The starting design was an antibody Fv set against an FeS cluster biogenesis domain-containing protein from Lactobacillaceae. All structures and binding effects described here were computed, and none was measured. Residues are numbered sequentially along each chain, not by an antibody scheme.

Target: MLNLHVTPSMQQLMADKRLSDRPLLLITDDGGGRYSLSGGACTIGAKFSLIVLTAPDARYPLSIQNDADWSLKTSDYDAAFMGPGLVLDYKNHQIQLRDNAGLLDSAVEIADGAAVLAAFNQGIVAKGESC

Starting design: VH: EVQLVESGGGLVQPGRSLRLSCTASGFSIKKGLMSWVRQAPGKGLEWVAEIENEANNYHTEYAESVKGRFTISRDDSKSIVYLQMNSLRTEDTALYYCTRVAKRLSQDGEVLFYYMIVWGKGTTVTVSS VL: DIQMTQSPSSVSASVGDRVTITCRASQSVNKYVNWYQQKPGKAPKLLIYAANLLQSGVPSRFSGSGSGTDFTLTISSLQPEDFASYFCQQGYVLPWTFGGGTKVEME

Structure prediction before any mutation:
């Protein structure tokens, strides 16, 4: 079971964007799925995205418990890359994801799920908002 | 579902060549560090080669036992990793696994360590006269 | 190259037994040792990374410890599905090297 600490600055960022009450996914970009992004590769580690949905997606059934009361989900594949002690932190205009084993991504991207799906269905890979 | 499926193994004579393929499904290898690990009959595991993603300039590394004879490559558009094995020797006889390699970074962006997070089913290479 | 010396090479055990496997590195690898399980006829599967962190989906009866050169994998109460081979691997310095393996067999 994944448990995410969302720092106060990261909570504030999502609140300022009016995204805190939306269904969310936390996924890696190498999943090759509907919500995969291109560009914005600012780290040599795995690349992660925070996807904002209009409604929950049954293809991502795994809940991520968190201290921000977000509706946050992922898949079994994406979860395999994340370990205990997950922290999502906003600082220096970048979103960091780390766990007890170290840093996973220093430039997590926020993306609109509907826009990503529209581009995916047309054979176009949508770009993320950060980095 | 997430899979790595190796193919191209077989029985070959010493000095001959063989090309292994590893096909990924359920995920893209495009941003992944990929490797080959082999297991000789009745023996342990031996890392063989690895290839980085495009962001890391497709950097490759080889075990000394295969350097100069084996070449790892990738086709990200097809999600396939290859291992070209030339000048095969009897000691190359093994079950060859393709792996997805994961890592963690320091705050300075340096890699702290690596581990093989996804393994394929393996393909058998037998080198004998 | 960093040699990983794993012991024992095999152990006979019964369901419910506590099984301990050790791995020694020829020089310090910090805490960066990973453990893999390989069931007969199957590919290896990651159990533990960075000495003591359980991979997603791995039962809590598996635990790891160690740093520097000496590392241990423990199965607190052996289950029928745990009869398999186990390998340590250092992920700190190229080339990545594995221990020789430990086969856990039904007594």
């Amino acid at each position: 079971m994944l448990n995410l600490h969302v720092t106060p600055s990261m909570q504030q960022l999502m609140a300022d964007k009016r995204l805190s009450d939306r269904p969310l996914l936390l996924i890696t970009d190498d999943g090759g799925g509907r919500y995969s992004l291109s560009g914005g590769a600012c780290t040599i580690g795995a690349k992660f995205s925070l996807i904002v949905l209009t409604a929950p997606d049954a293809r991502y059934p795994l809940s991520i418990q968190n201290d921000a009361d977000w509706s946050l989900k992922t898949s079994d594949y994406d979860a395999a890359f994340m370990g205990p002690g997950l922290v999502l932190d906003y600082k220096n205009h970048q979103i960091q994801l780390r766990d007890n084993a170290g840093l996973l991504d220093s430039a997590v991207e926020i993306a609109d799920g509907a826009a990503v799906l529209a581009a995916f269905n047309q054979g176009i890979v949508a770009k993320g908002e950060s980095c | 579902e997430v899979q790595l499926v190796e193919s191209g193994g077989g029985l070959v004579q010493p000095g001959r060549s063989l090309r292994l393929s590893c096909t990924a499904s359920g995920f893209s290898i495009k941003k992944g560090l990929m490797s080959w690990v082999r297991q000789a009959p009745g023996k342990g595991l031996e890392w063989v080669a690895e290839i980085e993603n495009e962001a890391n300039n497709y950097h490759t590394e080889y075990a000394e036992s295969v350097k100069g004879r084996f070449t790892i490559s990738r086709d990200d558009s097809k999600s396939i990793v290859y291992l070209q094995m030339n000048s095969l020797r009897t000691e190359d006889t093994a079950l060859y696994y393709c792996t997805r390699v994961a890592k963690r970074l320091s705050q300075d962006g340096e890699v702290l360590f690596y581990y093989m997070i996804v393994w394929g089913k393996g393909t058998t290479v037998t080198v004998s006269s | 190259d960093i040699q990983m010396t794993q012991s024992p090479s095999s152990v006979s055990a019964s369901v419910g037994d506590r099984v301990t496997i050790t791995c020694r590195a020829s020089q310090s690898v910090n805490k960066y040792v990973n453990w893999y399980q390989q069931k007969p006829g199957k590919a290896p599967k990651l159990l533990i990374y960075a000495a003591n962190l359980l991979q997603s989906g791995v039962p809590s009866r598996f635990s790891g410890s160690g740093s520097g050169t000496d590392f241990t994998l423990t199965i607190s109460s052996l289950q029928p599905e745990d009869f398999a081979s186990y390998f340590c691997q250092q992920g700190y310095v190229l080339p990545w090297t594995f221990g020789g393996g430990t086969k856990v067999e039904m007594e």

CDR-H3 made much of the interface. Heavy-chain R104 formed a salt bridge with target D99, hydrogen-bonded to the backbone of target F81, and lay against target A101, G102 and L104. Heavy-chain L105 met target I44 and L103, while heavy-chain R100 paired with target D30 and rested on F81. CDR-H1 ran along the target's D29 to G31 loop, and light-chain Y49, L53 and Q55 together reached target A80, N100 and A101. This Fv served as the first working design, the one against which mutations were made and judged.

Heavy-chain D108N left the ranking about where it was. Neither the aspartate nor the asparagine held a lasting contact with the target, so the charge at this CDR-H3 position seemed to matter little. Heavy-chain K31 picked up a contact with target D30, but the mutation was not kept.

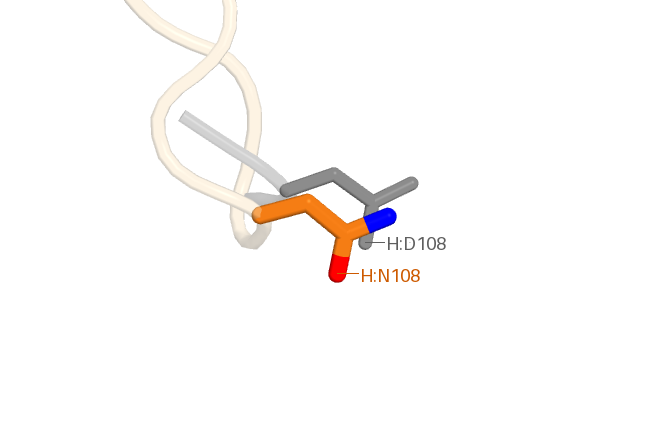
Heavy-chain D108N is shown with the old side chain in gray and the new in orange; target residues, blue in these close-ups, are too distant to appear here. Throughout, dashed lines are the polar contacts of just the one model drawn; the text counts only contacts that most of the models share.

Heavy-chain N56S + light-chain Q55N ranked lower and was set aside. The serine gave up the asparagine's packing against target I44. On the light chain, asparagine, one methylene shorter than glutamine, only grazed target A80 and no longer hydrogen-bonded to its backbone. Both side chains probably fell short of their partners, though the cost could not be divided between them.

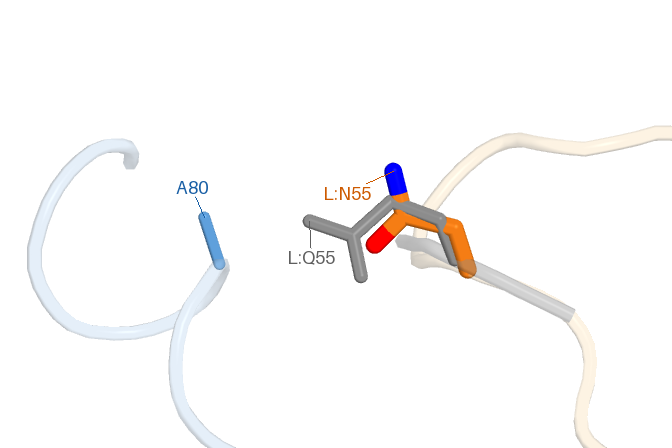
Light-chain Q55N is shown beside target A80.

Heavy-chain G26T + R104W was expected to hurt binding badly and was dropped. G26 had only brushed target G31, whereas R104 had supplied the D99 salt bridge and the packing around it. The variant could not be placed reliably on the target, so its contacts were unknown. Trading arginine for a bulky, neutral indole was the likelier cause, but this pair did not isolate it.

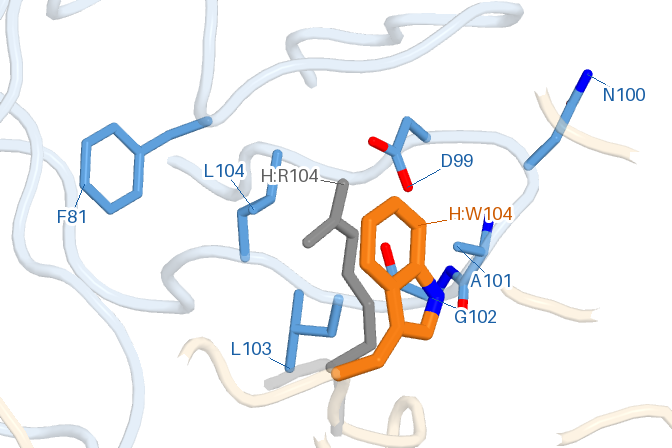
Heavy-chain R104W is overlaid on the earlier pose, with target F81 and D99 through L104.

With light-chain Y49V, the design ranked lower. This framework tyrosine had rested against target A101, and the much shorter valine kept no regular contact. New packing of heavy-chain V118 on target Y77 and of light-chain L53 on target P84 apparently did not make up for the missing ring, and Y49 stayed.

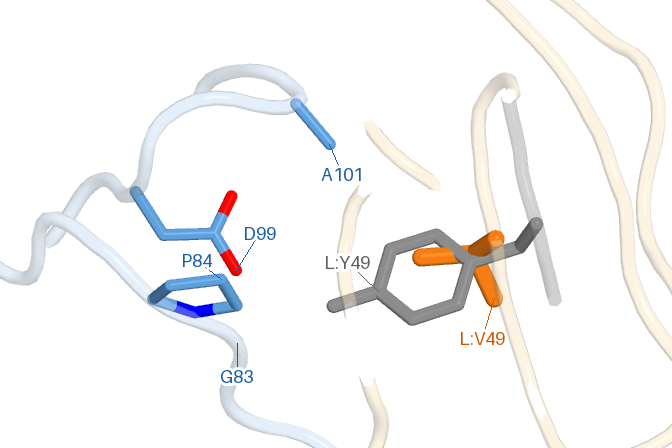
Light-chain Y49V is shown near target G83, P84, D99 and A101.

Heavy-chain R104Q ranked far lower. Glutamine can still donate hydrogen bonds, but it is shorter than arginine and has no charge to pair with target D99. No dependable binding pose emerged, which suggested that the arginine helped to position the whole Fv.

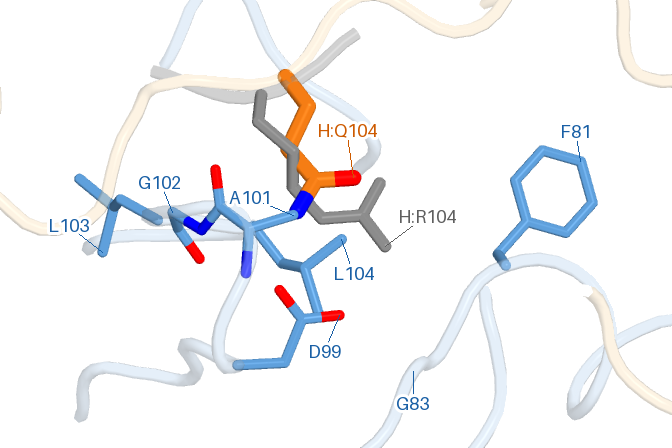
Heavy-chain R104Q is overlaid on the earlier pose, near target F81, D99 and A101.

Heavy-chain R104H was also expected to hurt severely. Histidine is mostly uncharged at neutral pH and lacks arginine's reach, making it a poor substitute in the salt bridge to target D99. The placement of the Fv again became uncertain, and the arginine was retained.

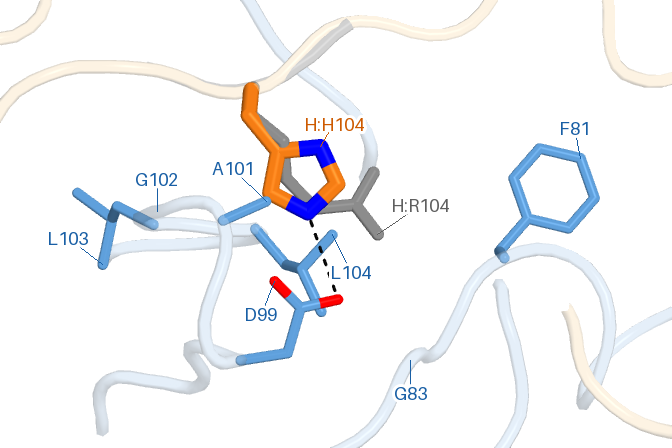
Heavy-chain R104H is shown among target residues including F81, D99 and G102.

Heavy-chain R104Y ranked lower, though by less than glutamine or histidine had. A tyrosine might recover some of the arginine's packing around target A101, but with no trustworthy pose this remained a guess. Like the other replacements, it offered target D99 no stable positive charge, and it was not adopted.

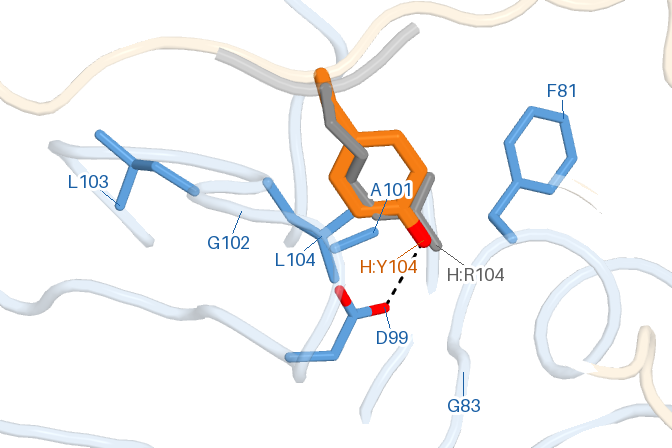
Heavy-chain R104Y is shown with target F81, D99, A101 and their neighbors.

The design carrying heavy-chain L105V + Y115R fell far below the working design. L105 had packed against target I44 and L103 and shared a backbone hydrogen bond with the latter, while Y115 had lightly touched target F81. The variant had no well-defined pose. A shorter, beta-branched valine may have disturbed the hydrophobic fit, or arginine may have suited the surroundings of Y115 poorly; the two effects could not be separated.

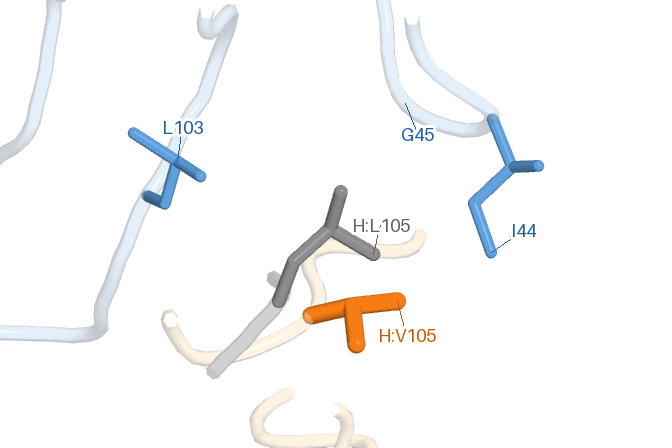
Heavy-chain L105V is overlaid on the earlier pose, with target I44, G45 and L103.

Heavy-chain R104Q + E110T ranked far lower as well and was discarded. E110 had made no persistent target contact, and removing its negative charge did not restore a reliable pose. Since R104Q alone had caused a large drop, losing the arginine was enough to account for this one.

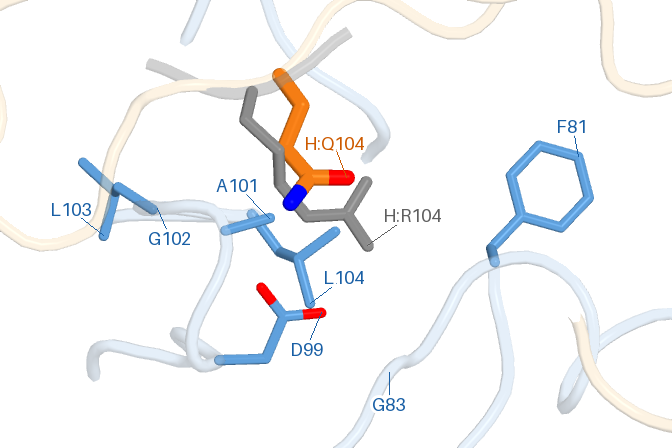
Heavy-chain R104Q from this pair is overlaid on the earlier pose, near target F81, D99 and L104.

Heavy-chain G26N was expected neither to help nor to hurt, and the glycine stayed. The asparagine skimmed target G31 just as the glycine had, and heavy-chain K31 gained a contact with target D30. The position could evidently accept a side chain, which pointed further toward R104W in the earlier pair, although threonine itself was never tried alone.

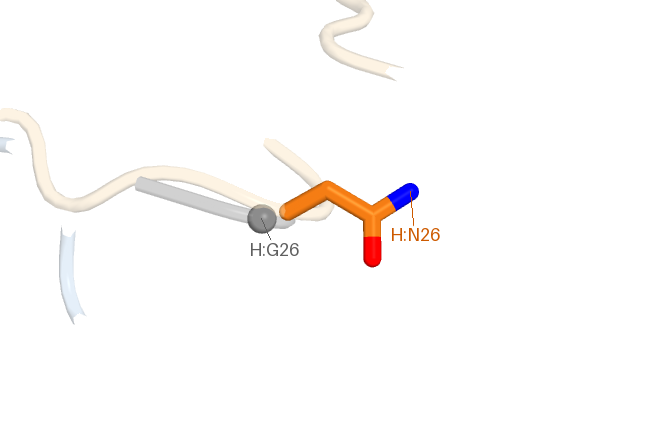
Heavy-chain G26N is shown with no target residue near enough to draw.

Light-chain L53I ranked higher and entered the working design. The leucine had lain against target N100 and A101, whereas the isoleucine, branching closer to the backbone, met P84 and A101. Light-chain Y49 lost its contact with target A101. CDR-H1 also adjusted: the backbone-to-backbone hydrogen bond with target D30 passed from heavy-chain S28 to K31, the S28 side chain bonded to that same target backbone, and heavy-chain K30 met target G31. The gain may have come from nonpolar packing against the proline, from this wider resettling, or from both.

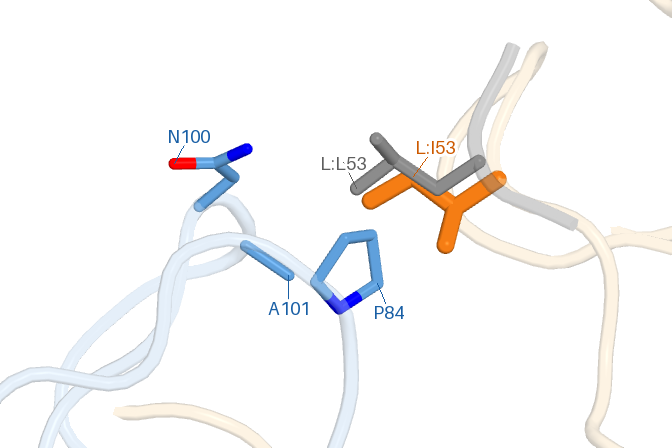
Light-chain L53I is shown with target P84, N100 and A101.

Made on this new working design, heavy-chain R104H again ranked far lower and was rejected. The arginine had still been paired with target D99, and without it the Fv had no credible pose. The light-chain improvement had apparently not eased the dependence on this residue.

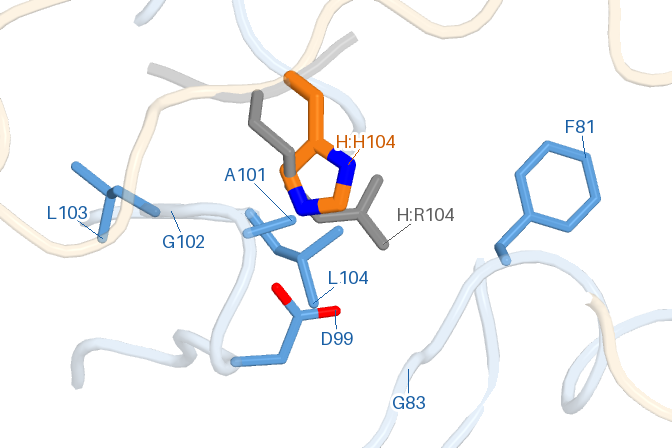
Heavy-chain R104H is overlaid on the earlier pose, near target F81, D99 and A101.

Heavy-chain R100Y + F113L was expected to help, and both mutations were carried forward. By this stage R100 rested on target F81 without its original salt bridge to D30, and tyrosine kept that packing, perhaps offering a better partner for the aromatic ring. The leucine barely reached target A101, against which F113 had packed. Light-chain K31 gained a hydrogen bond to the backbone of target N100. Meanwhile, heavy-chain R104 lost its hydrogen bond to target F81, and heavy-chain K103 and I117 lost their packing on target G45 and A80, respectively. These mixed changes did not clearly explain the gain, and neither mutation could be credited alone.

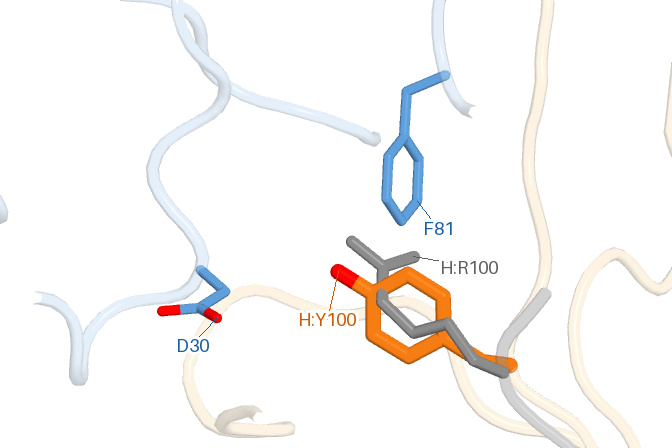
Heavy-chain R100Y is shown with target D30 and F81.

A far lower ranking followed heavy-chain Q107V, so the glutamine was retained. It had made only glancing contact with target Q96, R98 and L103, yet the valine variant could not be placed with confidence. Such faint contacts did not explain so large a loss. Valine may have altered the shape of CDR-H3 or been ill suited to this partly polar edge.

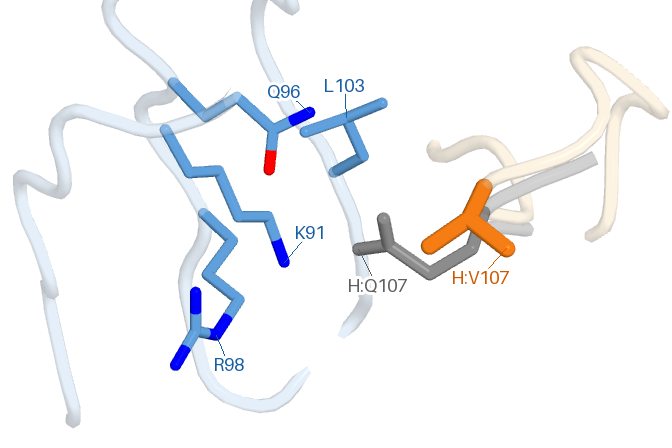
Heavy-chain Q107V is shown with target K91, Q96, R98 and L103.

Heavy-chain N56T made no appreciable difference to the ranking and was not taken up. Threonine preserved the contact with target I44, and heavy-chain K31 added one with target A41. Serine had lost the I44 contact in the earlier pair, so threonine's extra methyl group may have supplied just enough bulk to maintain it.

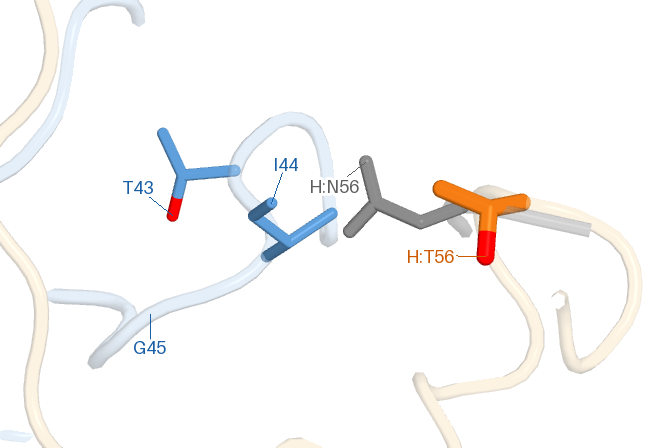
Heavy-chain N56T is shown beside target T43, I44 and G45.

Light-chain W96F ranked higher and joined the working design. Neither aromatic residue at this CDR-L3 position stayed in contact with the target, but light-chain Y49 and I53 both gained packing against target A101. The benefit was therefore probably indirect. This position commonly lies where the two variable domains meet, and a smaller ring may have let them settle differently.

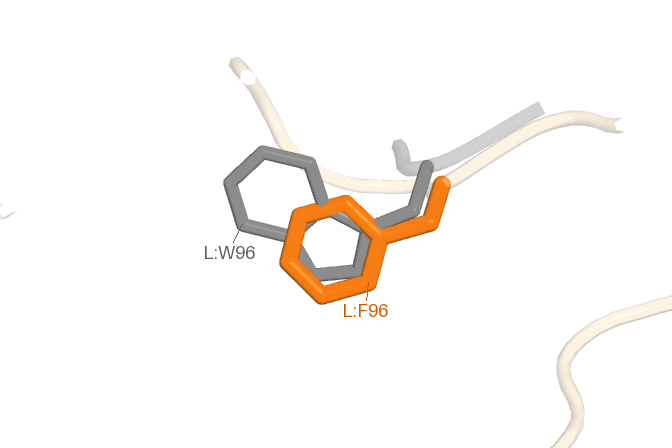
Light-chain W96F is shown with no target residue close enough to appear.

The best design combined heavy-chain R100Y + F113L with light-chain L53I + W96F. It ranked far higher than the start, and its interface was predicted with confidence.

Final design: VH: EVQLVESGGGLVQPGRSLRLSCTASGFSIKKGLMSWVRQAPGKGLEWVAEIENEANNYHTEYAESVKGRFTISRDDSKSIVYLQMNSLRTEDTALYYCTYVAKRLSQDGEVLLYYMIVWGKGTTVTVSS VL: DIQMTQSPSSVSASVGDRVTITCRASQSVNKYVNWYQQKPGKAPKLLIYAANILQSGVPSRFSGSGSGTDFTLTISSLQPEDFASYFCQQGYVLPFTFGGGTKVEME

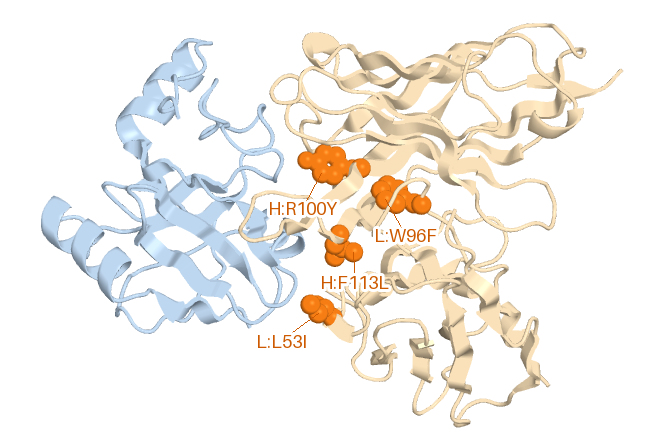
The final complex is shown with the target in pale blue, the binder in pale orange, and side chains that differ from the start as orange spheres.

Above all, the predictions favored arginine at heavy-chain 104, where a long, positively charged side chain could pair with target D99 and lie along A101, G102 and L104. Around it, the best design covered the target's nonpolar spots: heavy-chain L105 on I44 and L103, heavy-chain Y100 and I117 on F81, light-chain I53 on P84 and A101, and light-chain Y49 on A101. Polar contacts completed the interface, with heavy-chain K31 pairing with target D29, heavy-chain S28 bonding to target D30, and light-chain Q55 and K31 reaching the backbone of target A80 and N100, respectively. Either asparagine or threonine served at heavy-chain 56, and phenylalanine was preferred to tryptophan at light-chain 96.

The changes to avoid, by these predictions, were replacing heavy-chain R104 and putting valine at heavy-chain 107 or light-chain 49. Shortening heavy-chain L105 or light-chain Q55 also looked risky, as did serine at heavy-chain 56 and arginine at heavy-chain 115, though each was tried only in a pair. Sparse contact did not mark a position as free to change: heavy-chain G26 and D108 each tolerated asparagine, but mutations at heavy-chain Q107 and light-chain W96 moved the ranking in opposite directions.